A binder at this site on the CsbD-like domain-containing protein from Gammaproteobacteria had to meet two kinds of chemistry at once. The helices and adjoining loops presented aliphatic and aromatic side chains, which tend to favor burial, close beside charged and polar groups, which are costly to remove from water unless they find a partner. The binder examined here was a nanobody (VHH). All structures and binding effects described were computed, and none was measured.

Target sequence: MSRILADIIKGKWRELVGTARVVWDELTVAELIGSEGDTQKLANLIEERYQMSHEEAEKQVISFFERSRTL

Starting nanobody: EVQLVESGGGLVQPGGSLRLSCAASGFISPLPGMSWVRQAPGKGLEWVATISGRRGETYYVDSVKGRFTISRDNAKKSLYLQMNSLRAEDTAVYYCARPLFPGFSPEYGLEFAHRGQGTLVTVSS

Structure prediction before any mutation:
Amino acid sequence: MSRILADIIKGKWRELVGTARVVWDELTVAELIGSEGDTQKLANLIEERYQMSHEEAEKQVISFFERSRTL
Amino acid sequence: EVQLVESGGGLVQPGGSLRLSCAASGFISPLPGMSWVRQAPGKGLEWVATISGRRGETYYVDSVKGRFTISRDNAKKSLYLQMNSLRAEDTAVYYCARPLFPGFSPEYGLEFAHRGQGTLVTVSS
């Protein structure tokens, strides 16, 4: 959502991949690393894998990022 | 779009039983991870039970272990909570809920994408 949150997440994305793998257990570690913590890349993966709308996938990604901000 | 409708609540004496149902729609089959949560009068939400969408593993808060059983029927897209040996402290509005994320994580146990309107369970002599 905010540019500040996006920058924080990208800076720590490697640390977050393990947690992301738990909450989106159908995604591979390689796919998560390849997304580079980018909201749209991750939302596209979730949308395709879980057959949900892009809007729902993006909401999940943003929710995950907000909860991960302080970790 | 996801819709959740709870039913089966009512008034019951201590030691009695009730079975709650939740009709779910808008989910990809099989049904994803689902939870029951409750809110006693004047109190906050308490997580009660979860059934995982990935493997169907069940998890319970300690206060209901051995008394409550969560289950689902993927063909009917329904979630159930069998409540036995009910106690006065089980009095609450019970909600079925879809967790925020498709994978189960204990730290997100009260974070929900969707929750129903609730069904009232009153345990009183």

Numbering ran sequentially along each chain rather than by an antibody scheme, and residues below are the binder's unless marked as the target's. Each variant was made from, and compared with, the best design so far, called the reference.

The starting design engaged the target mainly through CDR3, the third of its binding loops. F101 lay against target V23, W24, Q60, S63 and F64, P102 rested on target W24 and Y50, and G103 formed a backbone-to-backbone hydrogen bond with target V23. Around them, L100 met target S63, Y108 met target V23 and R67, and E111 formed a salt bridge with that arginine. In CDR1, I28 touched target Q51.

The first variant combined the CDR3 edits L100Y, G103S, F104L and Y108F, and was predicted to bind worse. It could not be placed reliably on the target, so its new contacts were unknown. The edits enlarged the residue beside target S63, added a side chain to the hydrogen-bonding glycine, replaced a ring that grazed target V22 and removed a hydroxyl, but none could be blamed individually.

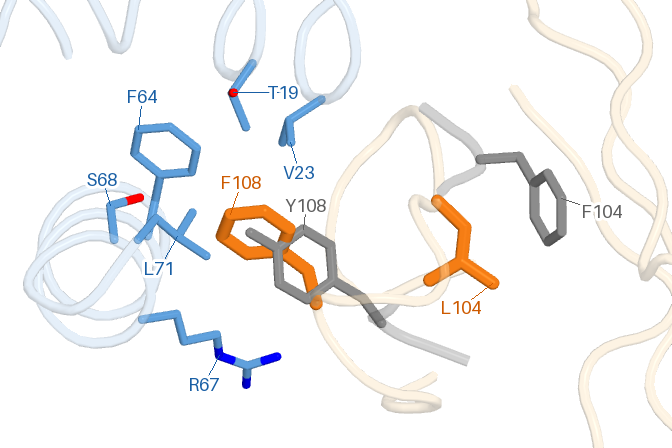
Binder edits Y108F and F104L are shown with target V23, F64 and R67, with old side chains in gray, new ones in orange and target residues in blue. Each close-up shows one of several predicted models, with close polar atoms joined by dashes; the text follows the consensus of the predictions, so the two can differ.

With P32F alone, in CDR1, predicted binding was much stronger. The proline had made no lasting contact, whereas the phenylalanine lay against target Y50 and M52, an aromatic ring and a thioether well suited to a flat, nonpolar partner. L31 also gained contacts with target E26 and Y50, and the L100 backbone gained a hydrogen bond to target Q60, suggesting that the edit helped seat both loops. This variant became the reference.

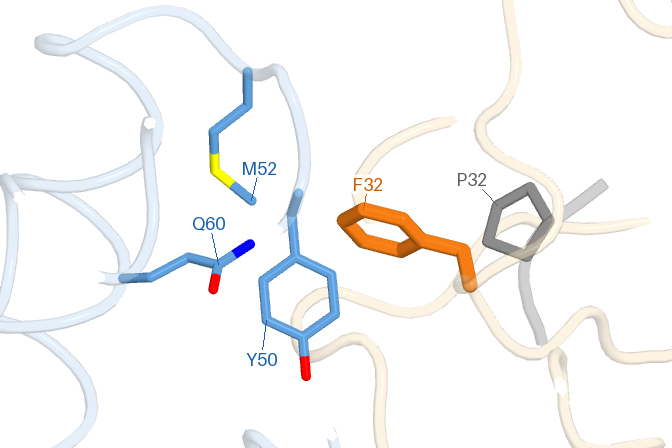
Binder edit P32F is shown with target Y50, M52 and Q60.

The combination of S29E, F32V, P102R and G103S was computed to be highly unfavorable. No dependable binding geometry emerged. F32 and P102 had both contacted target Y50, and S29 had brushed it, so a shorter side chain and two new charges plausibly disrupted the packing around that ring.

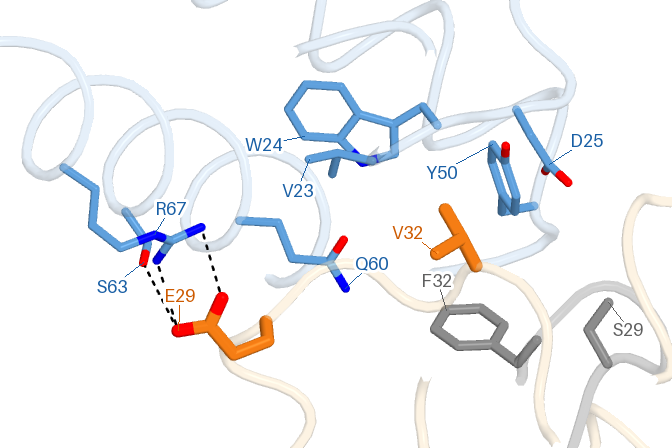
Binder edits F32V and S29E are shown with target W24, Y50 and Q60.

A variant carrying F101M, G103E, S105F and E111P, all in CDR3, was predicted to bind far worse. Its placement was uncertain. It lacked both the ring that had reached from target V23 and W24 across to target F64 and the carboxylate paired with target R67, while the new proline may also have constrained the loop. These effects could not be separated.

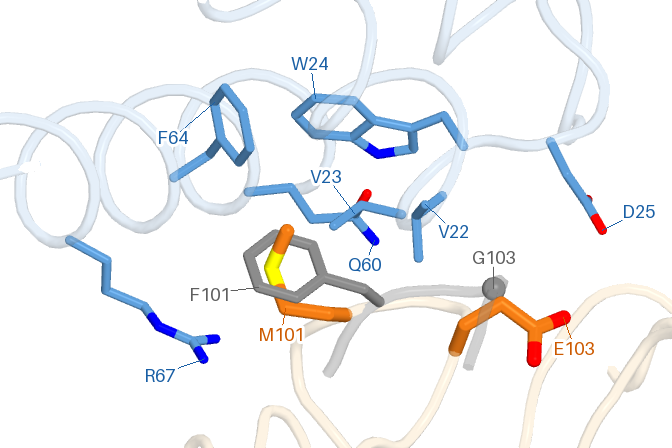
Binder edits F101M and G103E are shown with target V23, W24, D25 and F64.

The single edit P102M was predicted to destabilize the complex severely. Proline had rested on target W24 and Y50, and with methionine no convincing arrangement was found. Since methionine is also nonpolar, hydrophobicity alone seemed insufficient. Proline restricts the backbone and offers a compact ring to aromatic faces, and either property may have mattered.

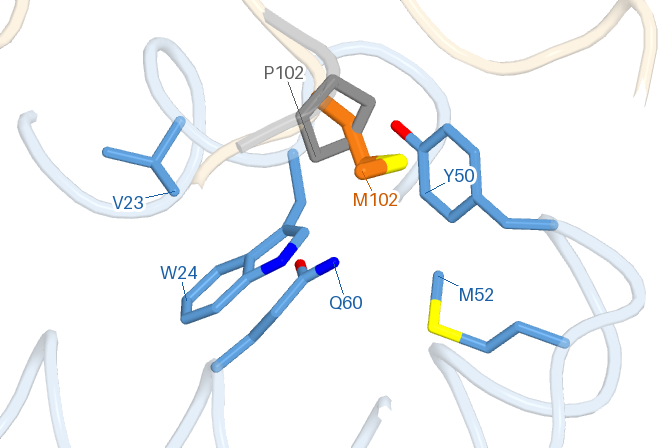
Binder edit P102M is shown with target W24, Y50 and M52.

Together, L31I, F32D, G103K and Y108F were predicted to be very harmful. I31 kept only target Y50, D32 left the hydrophobic patch and scarcely reached target Q60, and F108 lacked the hydrogen bond to target S68 that Y108 made in the reference. R54 also lost its packing against target E26, and L100 its bond to target Q60. K103, however, retained the backbone hydrogen bond and added a salt bridge to target D25. A side chain could therefore fit at position 103, although the new ion pair did not rescue the variant.

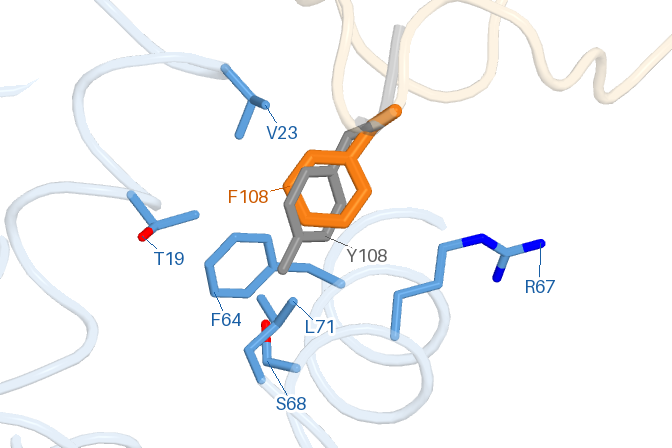
Binder edit Y108F is shown with target T19, F64, R67 and S68.

For P102M, G103W, S105M and Y108Q, predicted binding was far weaker. The model gave no trustworthy contacts. P102M had been severely damaging alone and might have sufficed here, so little could be learned about the bulkier residues at 103 and 105 or the loss of the ring that had covered target T19, V23, F64 and R67.

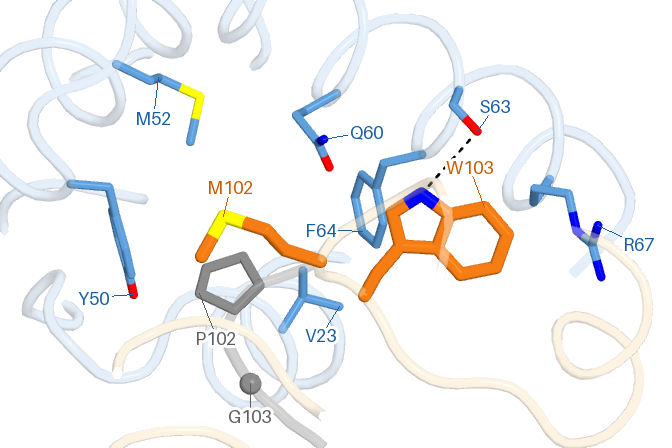
Binder edits P102M and G103W are shown with target V23, Y50 and F64.

P102V by itself was computed to be strongly unfavorable. The contacts with target W24 and Y50 gave way to an undefined binding mode. Valine is close to proline in size, so excess length could not explain both this result and that of methionine. The common loss was the ring and its hold on the backbone, which made these the likelier explanation.

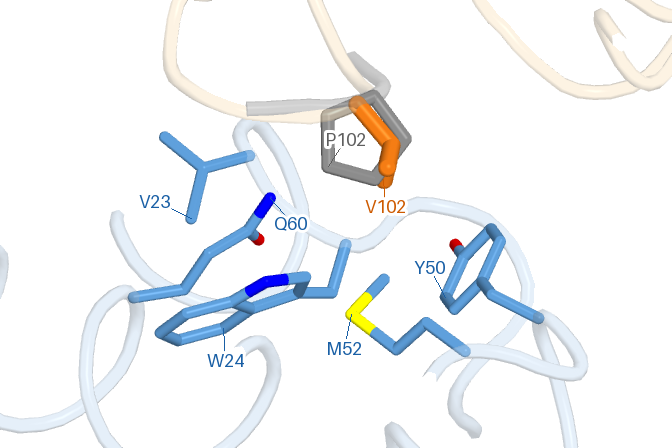
Binder edit P102V is shown with target V23, W24 and Y50.

The variant with R54Y, R98Y, P102M and Y108W was predicted to bind much worse. In the reference, R54 in CDR2 and R98 in CDR3 formed salt bridges with target E26 and E56, respectively, which neutral tyrosines could not reproduce. The variant's orientation was unresolved, however, and the presence of P102M obscured any cost of the other edits.

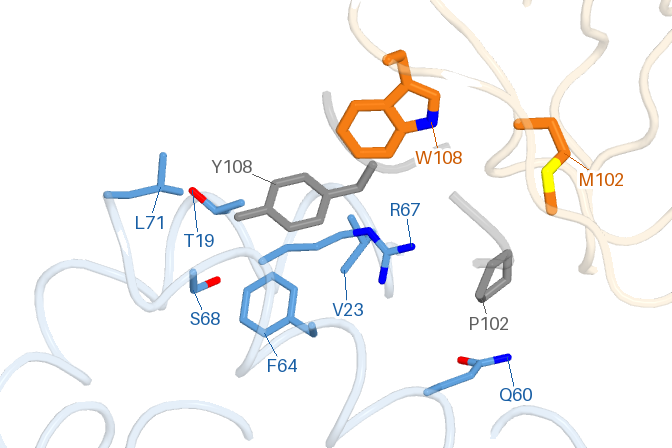
Binder edits Y108W and P102M are shown with target V23, Q60, F64 and R67, with the variant laid onto the earlier design's pose.

G56N and E111D together were predicted to be harmless, though without clear benefit, and were not carried forward. Position 56 in CDR2 had no persistent contact with either side chain. The shorter aspartate at 111 gave up packing against target R67 but preserved the salt bridge, and Y108 gained packing against target S68.

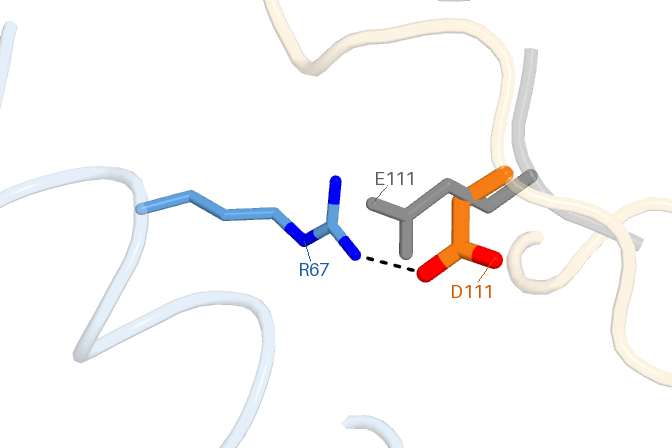
Binder edit E111D is shown with target R67.

With L31I alone, predicted binding was weaker. Leucine had touched both target E26 and Y50, whereas isoleucine touched only the tyrosine. The two residues are isomers, so the difference pointed to shape: branching next to the backbone apparently suited this CDR1 position less well than branching farther out.

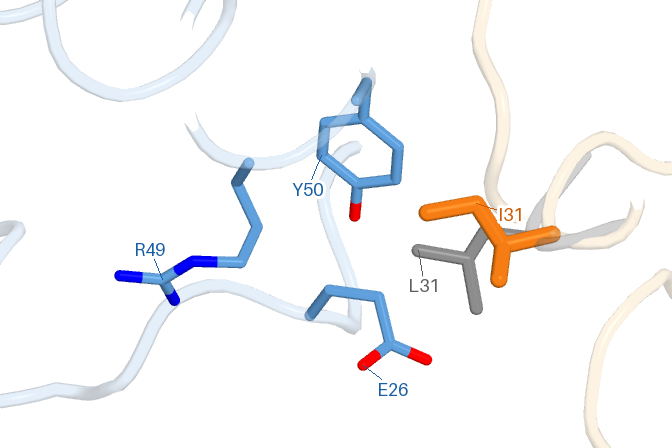
Binder edit L31I is shown with target E26, R49 and Y50.

The pair F32M and G103F was predicted to destabilize the complex greatly. It exchanged the ring against target Y50 and M52 for a flexible chain and placed a bulky group where the backbone bonded to target V23. Without a reliable structure for the variant, the contacts could not show which mattered more.

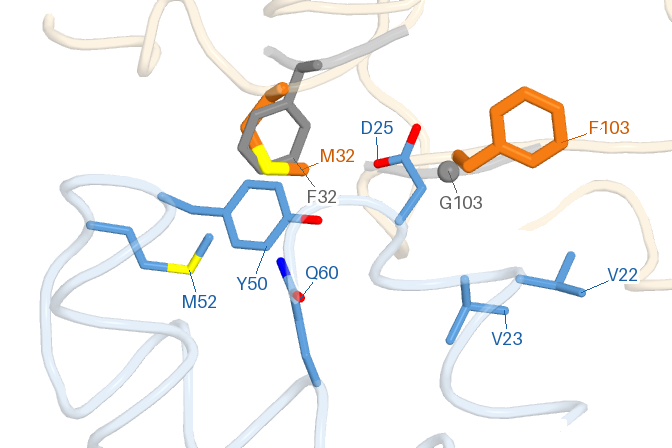
Binder edits G103F and F32M are shown with target V23, D25, Y50 and M52.

Combining S29L, L31M, F32V and R98Y was computed to be very unfavorable. The binder adopted no well-defined position. All three new CDR1 residues were hydrophobic, but they altered the shapes presented to target Y50, and R98Y simultaneously removed the charge facing target E56, leaving the cause ambiguous.

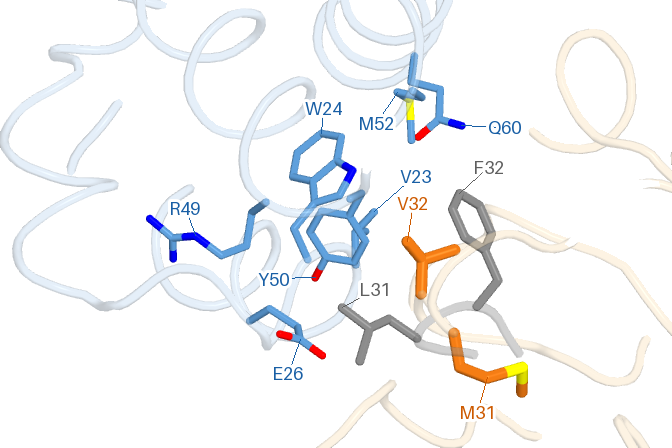
Binder edits L31M and F32V are shown with target E26, Y50 and M52.

When L31I was paired with R98Y, the design was predicted to bind far worse. I31 again lost target E26, and Y98 made no stable contact in place of the salt bridge to target E56. Because the penalty exceeded that of L31I alone, the arginine probably made a contribution of its own.

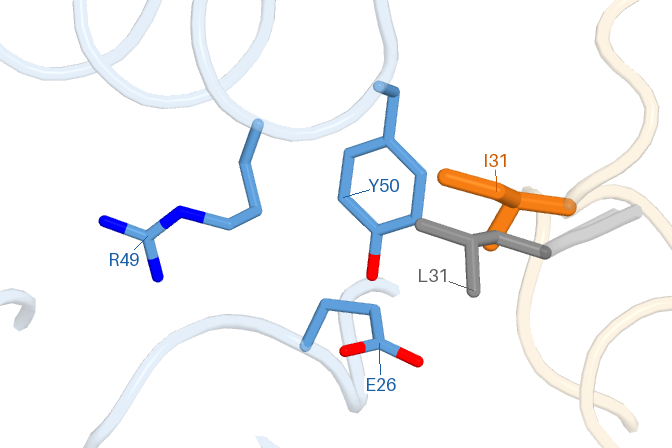
Binder edit L31I is shown beside target E26, R49 and Y50.

The set F32P, G56D, Y108F and E111D was predicted to be harmful. With proline restored, position 32 lost target Y50 and M52, and L31 lost target E26 and Y50, mirroring the effect of P32F. Neither aspartate held a steady contact. F108 lost the bond to target S68 but reached target L71 and formed a backbone hydrogen bond to target R67, which evidently did not offset the losses.

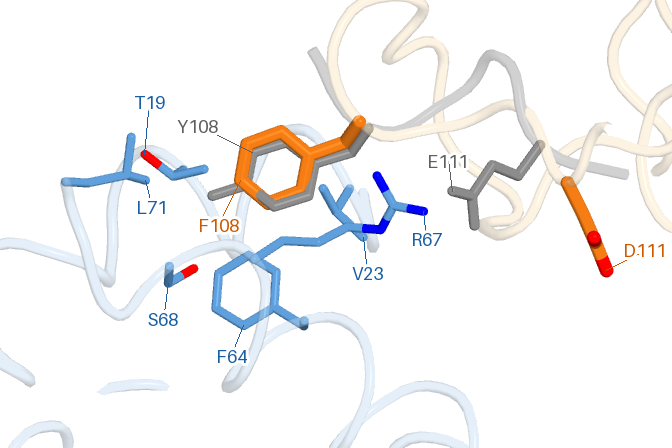
Binder edits Y108F and E111D are shown with target R67, S68 and L71.

E111S was computed to be roughly neutral, and the reference was retained. Serine replaced the salt bridge to target R67 with a hydrogen bond, while F101 gained contact with the same arginine. A negative charge at 111 thus appeared dispensable when a polar partner remained.

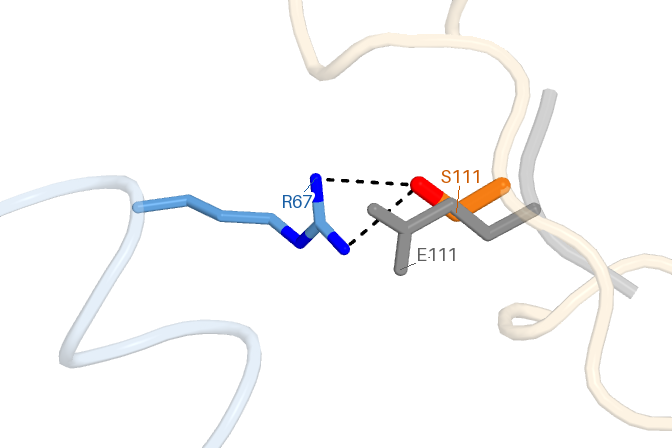
Binder edit E111S is shown with target R67.

A variant bearing F32Y and Y108F was predicted to bind better, and became the reference. Y32 remained aromatic but exchanged packing against target Y50 and M52 for a hydrogen bond to target Q60. F108 gave up target V23 and S68, added target L71 and bonded through its backbone to target R67, which F101 now also touched. One site had gained a hydroxyl and the other had lost one, and the benefit could not be assigned to either.

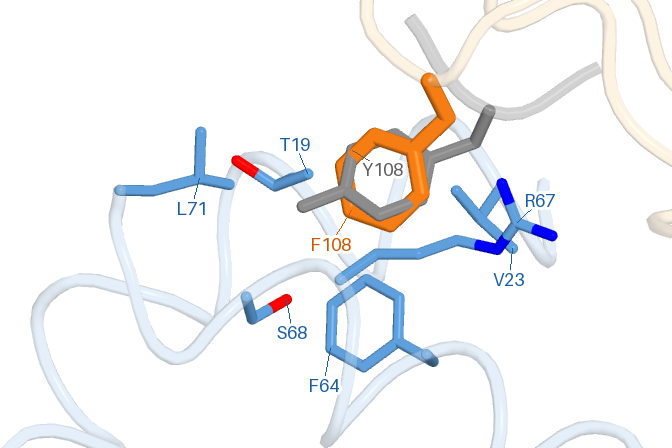
Binder edit Y108F is shown with target T19, F64, R67 and L71.

Applied to this reference, Y32F, S105L, F108Y and G109A were predicted to stabilize the complex, and all were carried forward. The two reversions put F32 against target M52 and Y108 against target V23 and R67. L105 packed against target V22, which serine had only skimmed, while A109 made no consistent contact. Since the reversions restored the earlier reference at those sites, the net gain lay with S105L, G109A or both. Leucine on valine offered a natural hydrophobic match, although alanine might also have stiffened CDR3.

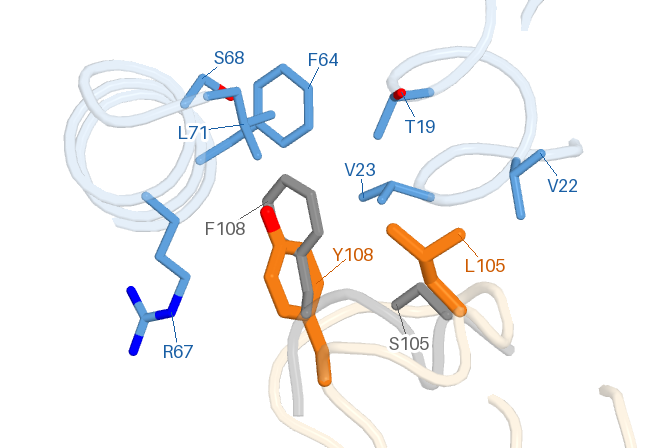
Binder edits F108Y and S105L are shown with target V22, V23 and R67.

With P30S, S52K, L105S and Y108F, predicted binding was much weaker. K52 in CDR2 gained a salt bridge to target D25 and F108 added target T19, but S105 retained only a glancing contact with target V22, and F101 lost target R67. Position 30 had no steady contact before or after. The result was consistent with a useful role for L105, though it did not isolate that residue.

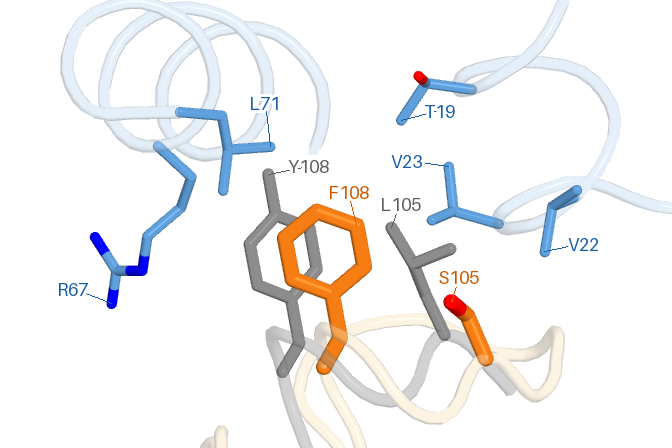
Binder edits Y108F and L105S are shown with target T19, V22, V23 and R67.

The best design overall was therefore the one produced by Y32F, S105L, F108Y and G109A, which differed from the start only by P32F, S105L and G109A. It was predicted to bind far better than the starting nanobody, and its interface was modelled with moderate confidence.

Final nanobody: EVQLVESGGGLVQPGGSLRLSCAASGFISPLFGMSWVRQAPGKGLEWVATISGRRGETYYVDSVKGRFTISRDNAKKSLYLQMNSLRAEDTAVYYCARPLFPGFLPEYALEFAHRGQGTLVTVSS

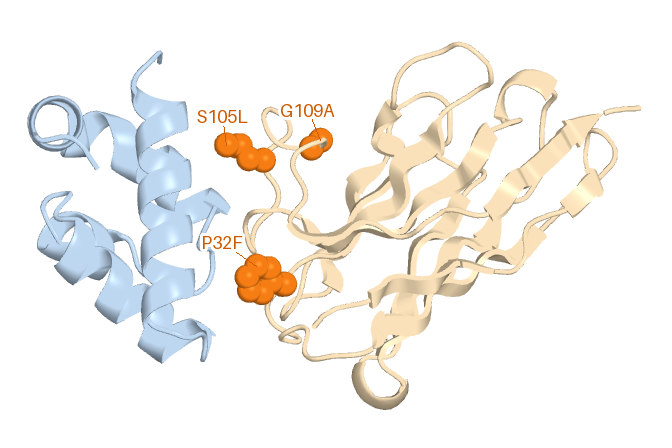
The whole final complex is shown with the target in pale blue, the binder in pale orange and the side chains that differ from the start as orange spheres.

Taken together, the predictions favored a closely shaped nonpolar interface with selected polar partners. In CDR3, this meant F101 spread across target V23, W24 and the helix bearing target F64, proline at 102 against target W24 and Y50, and a backbone hydrogen bond from 103 to target V23. The evidence was most direct for P102, since F101 and G103 were changed only alongside other residues. The favored loop also held leucine at 105 against target V22, accompanied by alanine at 109, and tyrosine or phenylalanine at 108 beside target R67. In CDR1, the predictions preferred an aromatic residue at 32, near target Y50, M52 and Q60, and leucine at 31.

Among the charged positions, arginine at 98 opposite target E56 had the best support, R54 paired with target E26 but was never tested alone, and 111 tolerated glutamate, aspartate or serine. The predictions argued against replacing P102, putting isoleucine at 31, or removing the aromatic ring at 32 or the charge at 98. They also gave no support to relying on a new salt bridge with target D25 to make up for lost packing.